A nanobody against an arginine-rich face of a MarR-type protein

An arginine on a loop of the target sat in the middle of this binding site, within reach of all three of the nanobody's CDR loops. The target was a bacterial HTH marR-type domain-containing protein, possibly just one domain of it. All the structures and binding outcomes described here came from computation, and none was measured.

Target sequence: MREVSNMLEAMELLRRRVHREMPIQHIVLLLTVAENPGITMPELVTRLDMPQGTVSRNVKILSSYVEWENGVARTRGRNLLRTLPDADNRHVLAVFLTGRGEALVQELGRTVGGSRSDGLAPKPVHRSDYAAGGLGLH

Starting nanobody: QVQLVETGGGLVQAGGSLRLSCATSGFDVEWQNMGWYRQAPGKERELVASIAINGIINYADSVKGRFTISRDNAKNTISLEMNSLKPDDTAVYYCNIDEGPYSDEDNWGQGTQVTVSS

The two are predicted to dock like this:
Amino acid sequence: MREVSNMLEAMELLRRRVHREMPIQHIVLLLTVAENPGITMPELVTRLDMPQGTVSRNVKILSSYVEWENGVARTRGRNLLRTLPDADNRHVLAVFLTGRGEALVQELGRTVGGSRSDGLAPKPVHRSDYAAGGLGLH
Amino acid sequence: QVQLVETGGGLVQAGGSLRLSCATSGFDVEWQNMGWYRQAPGKERELVASIAINGIINYADSVKGRFTISRDNAKNTISLEMNSLKPDDTAVYYCNIDEGPYSDEDNWGQGTQVTVSS
Repeated sequence: MREVSNMLEAMELLRRRVHREMPIQHIVLLLTVAENPGITMPELVTRLDMPQGTVSRNVKILSSYVEWENGVARTRGRNLLRTLPDADNRHVLAVFLTGRGEALVQELGRTVGGSRSDGLAPKPVHRSDYAAGGLGLH
Repeated sequence: QVQLVETGGGLVQAGGSLRLSCATSGFDVEWQNMGWYRQAPGKERELVASIAINGIINYADSVKGRFTISRDNAKNTISLEMNSLKPDDTAVYYCNIDEGPYSDEDNWGQGTQVTVSS
């Protein structure tokens, strides 16, 4: 059950780095942005079947924002996402990973795939690997 | 699993200095917004200083210029250097994750007592 163990380790990494009670919807949103850099807030609504208000709140929580309480500012959020006005429609926000978001997703990817990818990918090839795009007989 | 242990408190004369330390386990301080809080008898716990994941630091007006928060990712600790201490700084000091909607009371440590005599 190597794949299950890798998945468990990846989930424990998220719980340690982000939050021990991290909602699945945050994980899905983070990974969707990782696969679709610059995806807009309306596109996230459609892609994830997630209400606009929920997308907005979740993107905010996964980003960095200032919260005022009794006249005191404090910075909150996870610093995994950032937003910019979309290049094609400046009335909507496009969502990207931060450097920390990229690092986390890369580490998740390594953890899920293992430090060696032999179980899920074809084994390293014979001499024919050097000569042509296809593998020789193994 | 999450644990926070505050140390470094004590009795000090007004104008003196103390350095508080917060040892953490069960999470990485590098990946959390962290805060120092204090609670004087009969008062609510208040934020004293915070350090965000992205490195932004904020202080309560009452301690600005006198207190310095810092983070040591390698040791998994945060610290509060307190200078020019005043009797009004007398309180139990706590550290915790500063994360709003995920926060609850069951992560608080015992705190460390700071007493400033005039």

Residues are numbered sequentially along each chain, without an antibody numbering scheme. That central arginine was the target's Arg78, and it had plenty of basic company: Arg16, Arg17 and Arg100 on helices, and Arg74 and Arg76 on a strand. A script chose the mutations, all in the nanobody, and each variant was built on and compared with the current lead, initially the starting design.

The first variant combined Ile53Thr in CDR2 with Asp98Trp in CDR3. Ile53 had packed against the target's Arg78, Asn79 and Arg100, while Asp98 formed salt bridges to Arg74 and Arg76. In our computational screen, the pair was predicted to leave binding about unchanged, and the lead stayed. Thr53 only grazed its neighbours, but Trp98 lay against both strand arginines and hydrogen-bonded to the backbone of the target's Thr75. An indole can stack on a guanidinium group, which may have offset the lost charge pairing.

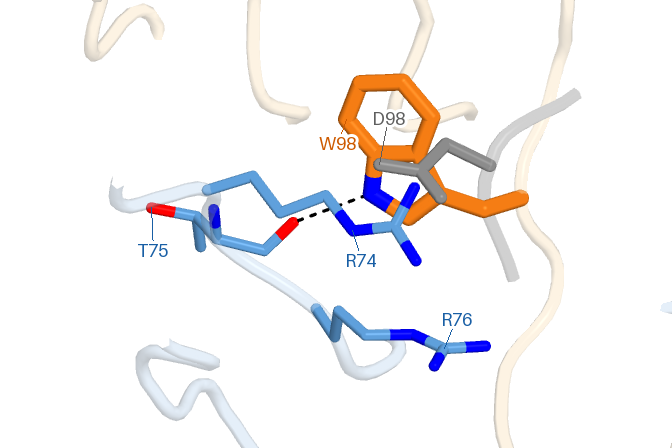
Asp98Trp beside the target's Arg74, Thr75 and Arg76, with the old side chain in gray, the new one in orange and target residues in blue. Throughout, dashed lines are the polar contacts of just the one model drawn; the discussion ignores those that don't recur across predictions.

Next came Gln32Thr in CDR1 with Ile53Leu. Gln32 had hydrogen-bonded to the target's Arg78 and to the backbone of Arg17 and Val18, and Ile53 rested on Arg78, Asn79 and Arg100. With these mutations, modelled binding was worse, and both were dropped. Leu53 kept the same partners, whereas Thr32 held no lasting contact. I suspect threonine was too short to reach, although the two changes were not separated.

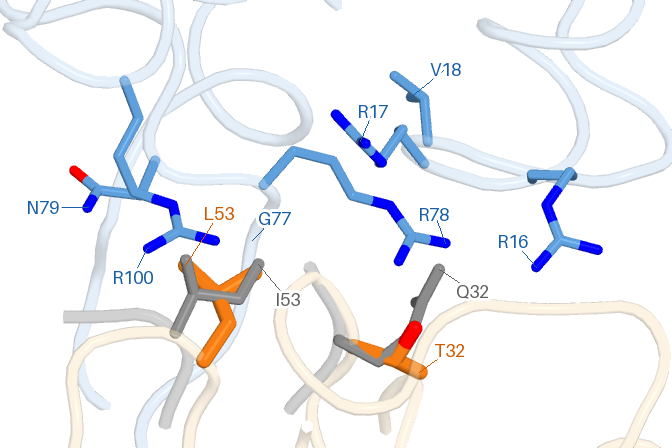
Gln32Thr and Ile53Leu near the target's Arg17, Val18, Arg78, Asn79 and Arg100.

Asp28Glu in CDR1 was paired with Asn54Asp in CDR2. Asp28 had made salt bridges to the target's Arg16 and Arg17, while Asn54 merely brushed Ser64, Thr75 and Asn79. The prediction was that this was likely a wash, so neither was kept. Glu28 preserved the salt bridges and added packing on Arg17, and Asp54 remained peripheral. Either acid seemed able to serve these flexible arginines from position 28.

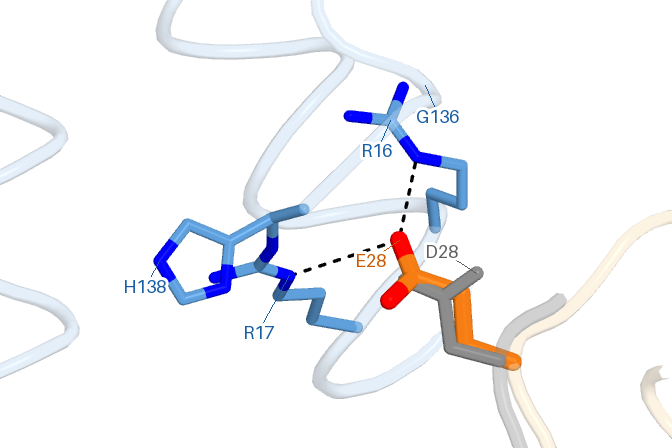
Asp28Glu beside the target's Arg16 and Arg17.

Gly100Leu put a side chain on a CDR3 residue that had only skimmed the target's Arg76. The screen predicted essentially unchanged binding, and the lead stood. Leu100 made hardly more contact than glycine. The neighbouring Glu99 gave up its salt bridge to the target's Arg78 but gained contacts with Arg76 and the Gly77 backbone. Apparently there was room for leucine, but little for it to bury itself against.

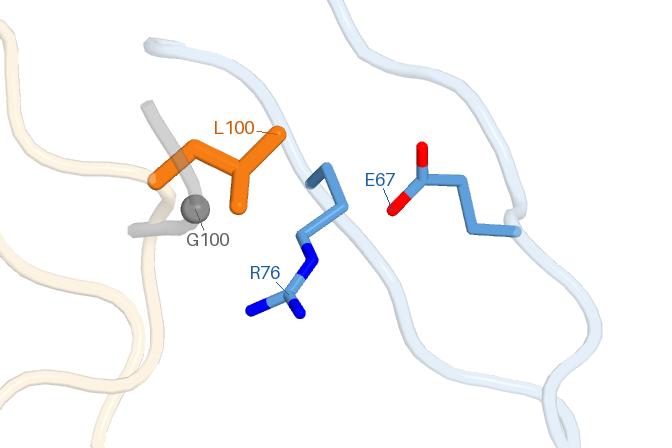
Gly100Leu near the target's Glu67 and Arg76.

Asn33Ser in CDR1 was then tried with Gly100Asp. Asn33 had hydrogen-bonded to the backbone of the target's Gly77, and Gly100 lay at the edge of Arg76. Under this pair, computed binding was about the same, and the variant was set aside. Ser33 lost steady contact, while Asp100 packed against and hydrogen-bonded to the target's His19. A loss and a gain may have cancelled.

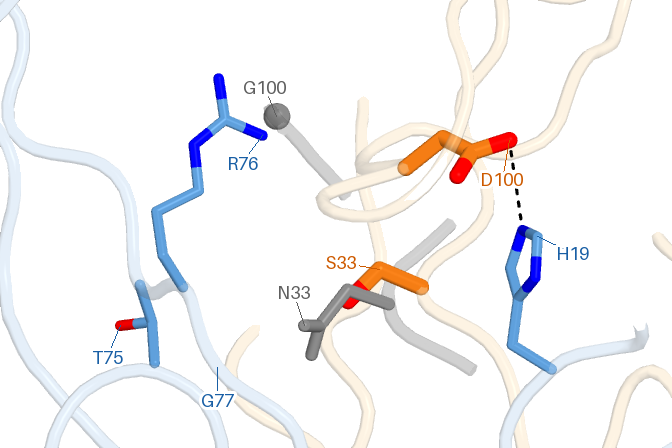
Asn33Ser and Gly100Asp with the target's His19, Thr75, Arg76 and Gly77.

Asn33Ser was also made alone, at the residue that had bonded to the target's Gly77 backbone. This was likely a setback for predicted binding, and Asn33 stayed. Serine only grazed the target's Thr75, presumably being too short to replace the amide's hydrogen bond. By inference, Asp100 had been compensating in the previous variant.

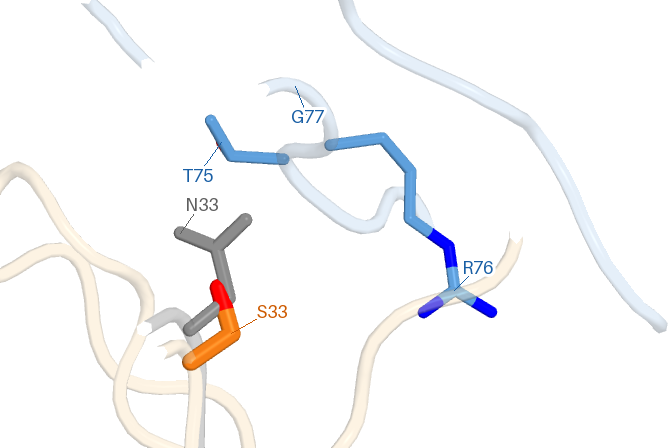
Asn33Ser beside the target's Thr75, Arg76 and Gly77.

Gln32Val and Glu99Gln changed two partners of the target's Arg78. Gln32 had hydrogen-bonded to it and to the Arg17 and Val18 backbone, and Glu99 had formed a salt bridge with it while packing on His19. In the screen, the pair was predicted to weaken binding greatly, and it was discarded. The model could not place this nanobody reliably, so there were no new contacts to read. Shortening one partner of Arg78 while neutralising another may have undermined the centre of the site.

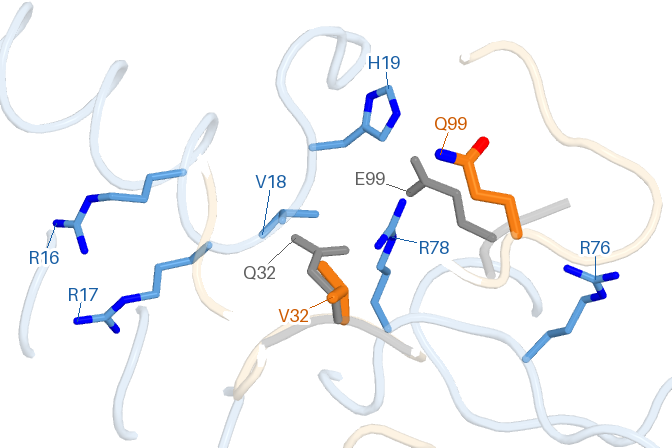
Gln32Val and Glu99Gln overlaid on the current lead's pose, near the target's Arg17, Val18, His19 and Arg78.

Glu30Asp and Gln32Phe both fell in CDR1. Glu30 had scarcely reached the target's Arg100, while Gln32 had its hydrogen bonds to Arg17, Val18 and Arg78. With these mutations, predicted binding was better, and this variant became the current lead. Asp30 made a salt bridge and a backbone hydrogen bond to the target's Arg100, and Phe32 packed among Arg16, Arg17, Val18 and Arg78. The nanobody's Asn33 also gained a hydrogen bond to the target's Thr75 backbone. A flat ring suits both arginine faces and a valine, but the new charge pair could equally have contributed.

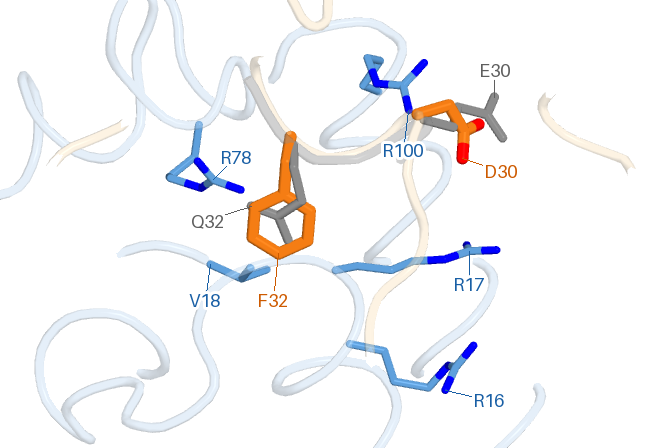
Glu30Asp and Gln32Phe among the target's Arg16, Arg17, Val18, Arg78 and Arg100.

Phe32Thr was combined with Asp98Thr. Phe32 had filled the space between the target's Arg16, Arg17, Val18 and Arg78, and Asp98 had paired with Arg74 and Arg76. By the model's estimate this was likely a setback, and the lead was retained. Thr32 again had no stable contact, and Thr98 only brushed the target's Arg74. The nanobody shifted, and Asp28 lost its packing and backbone bond with the target's Arg16. Small neutral side chains probably could not anchor both loops.

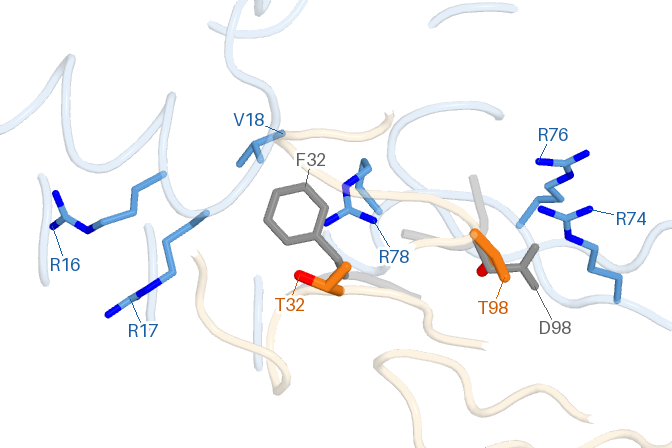
Phe32Thr and Asp98Thr with the target's Arg16, Arg17, Val18, Arg74, Arg76 and Arg78.

Phe32Pro and Asp98Asn altered the same positions, the ring beside the target's Arg78 and the acid between Arg74 and Arg76. Our screen predicted much weaker binding, so the lead was unchanged. No trustworthy binding arrangement emerged. Proline offers no aromatic face and constrains the backbone, and asparagine keeps aspartate's shape without its charge, so either could have been responsible.

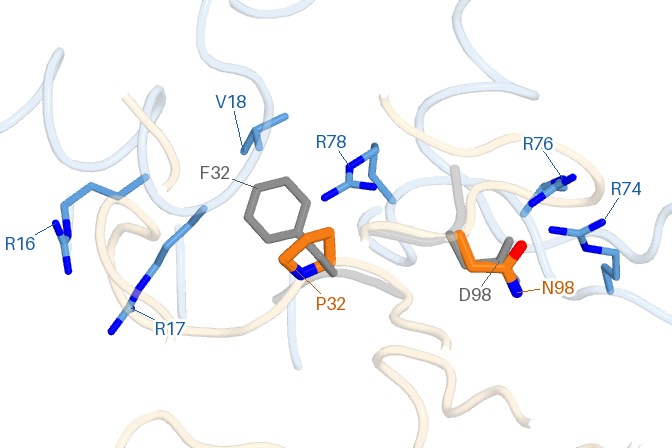
Phe32Pro and Asp98Asn overlaid on the current lead's pose, near the target's Arg17, Val18, Arg74, Arg76 and Arg78.

Phe32His changed only the ring that had packed on the target's Arg16, Arg17, Val18 and Arg78. Under this mutation, modelled binding was largely unaffected, and Phe32 was kept. His32 packed only against the target's Arg17, so the contacts did not explain the tolerance. Perhaps a planar side chain of sufficient length mattered more than its exact partners.

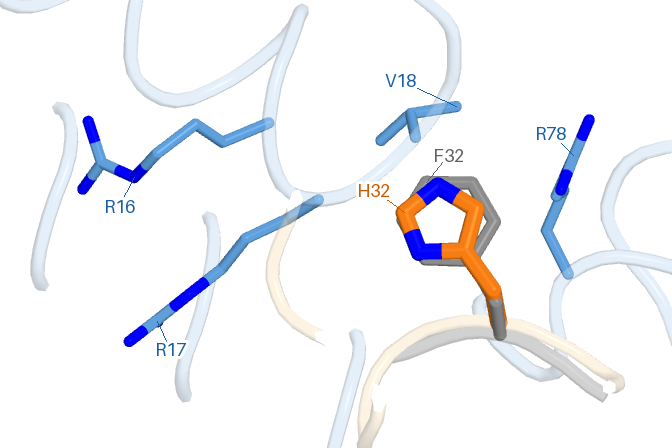
Phe32His beside the target's Arg16, Arg17, Val18 and Arg78.

Asp28Glu was next paired with Pro101Asp in CDR3. Asp28 had salt bridges to the target's Arg16 and Arg17 and a backbone bond to Arg16, while Pro101 had no consistent contact. The prediction made this a likely improvement, and both mutations entered the current lead. Glu28 kept those bonds, and Asp101 still touched nothing steadily, leaving the gain unexplained by contacts. Since Asp28Glu had been part of a neutral variant earlier, extra negative charge or a freer CDR3 was a plausible cause, though neither mutation was tested alone.

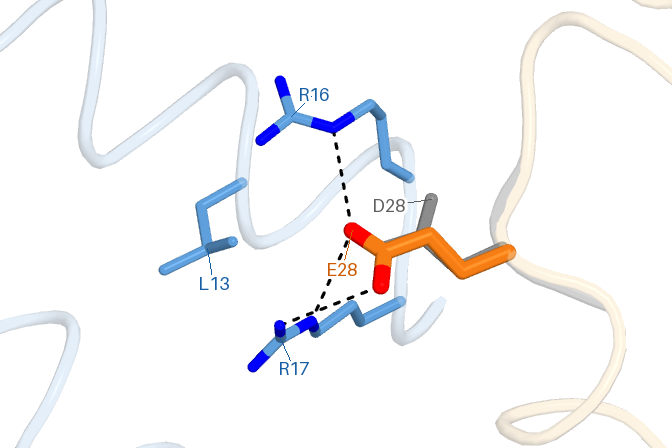
Asp28Glu with the target's Leu13, Arg16 and Arg17.

Gly100Asp was then made by itself, at the glycine that had barely met the target's Arg76. In our computational screen it was predicted to strengthen binding, and it joined the current lead. Asp100 formed a salt bridge with the target's Arg76, despite lying near the like-charged Glu67, and the nanobody's Asp101 now packed on the target's His19. Given that leucine had added nothing here, charge rather than bulk probably earned the gain.

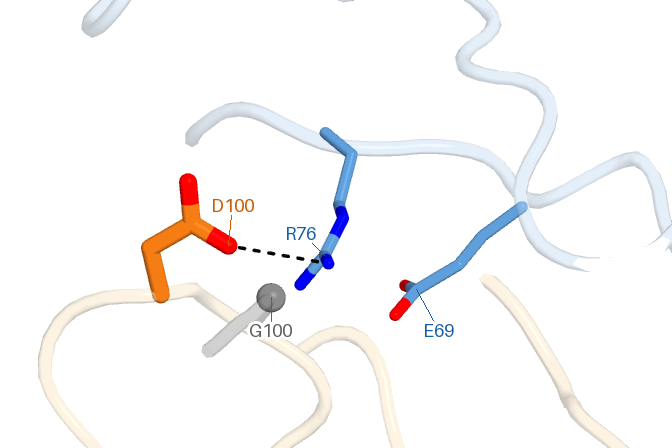
Gly100Asp near the target's Glu69 and Arg76.

Asp98Tyr and Glu99Leu replaced adjacent CDR3 acids. Asp98 had bridged the target's Arg74 and Arg76, and Glu99 had paired with Arg78, packed on Arg76 and bonded to the Gly77 backbone. With these mutations, computed binding was far worse, and they were dropped. Tyr98 only skimmed the target's Arg74 and Thr75, and Leu99 made just a backbone hydrogen bond to Arg76. The nanobody's Asp100 switched from Arg76 to Arg78. Tryptophan had been tolerated at 98, so losing Glu99, or both charges together, seemed the likelier problem.

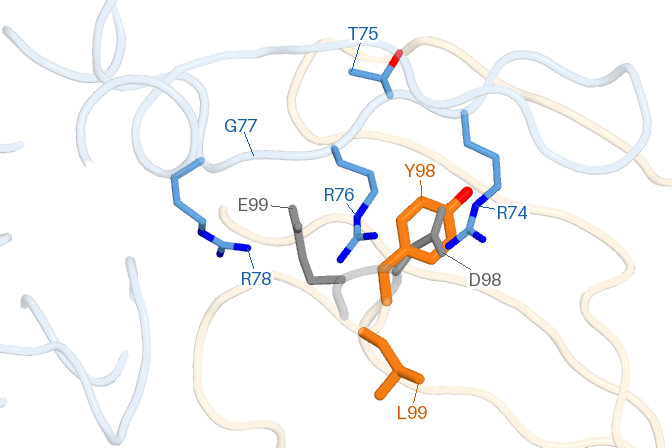
Asp98Tyr and Glu99Leu along the target's Arg74, Thr75, Arg76, Gly77 and Arg78.

Phe32Val was paired with Ser50Glu in CDR2. Phe32 had nestled among the target's Arg16, Arg17, Val18 and Arg78, while Ser50 only grazed Ala73 and Arg74. The model marked this as likely a large setback, and the lead held. Glu50 did form a salt bridge to the target's Arg74, but Val32 hardly reached Arg78, and the nanobody's Glu28 and Asp30 lost their salt bridges to Arg16 and Arg100 respectively. Removing the ring probably unseated CDR1, although a cost from Glu50 could not be excluded.

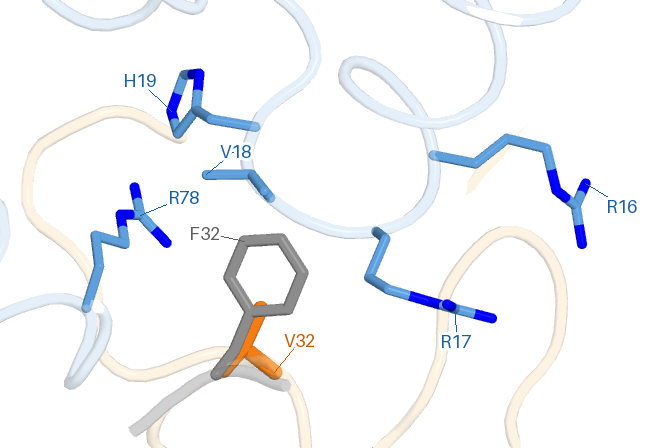
Phe32Val beside the target's Arg16, Arg17, Val18, His19 and Arg78.

The best design overall carried Asp28Glu, Glu30Asp, Gln32Phe, Gly100Asp and Pro101Asp. It was predicted to bind far better than the starting nanobody, with a confidently modelled interface.

Final nanobody: QVQLVETGGGLVQAGGSLRLSCATSGFEVDWFNMGWYRQAPGKERELVASIAINGIINYADSVKGRFTISRDNAKNTISLEMNSLKPDDTAVYYCNIDEDDYSDEDNWGQGTQVTVSS

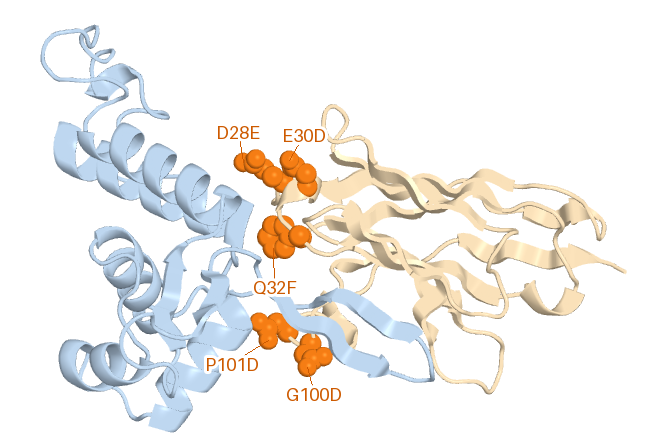
The final complex, with the target in pale blue, the nanobody in pale orange and side chains that differ from the start as orange spheres.

For this target, the predictions favored acids placed against its arginines, around an aromatic core in CDR1. On the nanobody, that meant an acid at 28 for the target's Arg16 and Arg17, Asp30 for Arg100, Asp98 for Arg74 and Arg76, Glu99 for Arg78, and Asp100 for Arg76, with Asp101 beside His19. Position 32 did best with phenylalanine or histidine, and Asn33 was preferred to serine for reaching the target's backbone. Trp31, never varied, and Ile53 supplied packing around the target's Arg100.

The predictions argued against short or conformationally restricted residues at 32 (threonine, valine and proline) and against removing the charge at 99, although each of those changes came with a second mutation. Nor did they reward acid everywhere, since variants carrying it at 50 or 54 brought no gain. Added charge was favored where the central packing and the existing salt bridges stayed intact.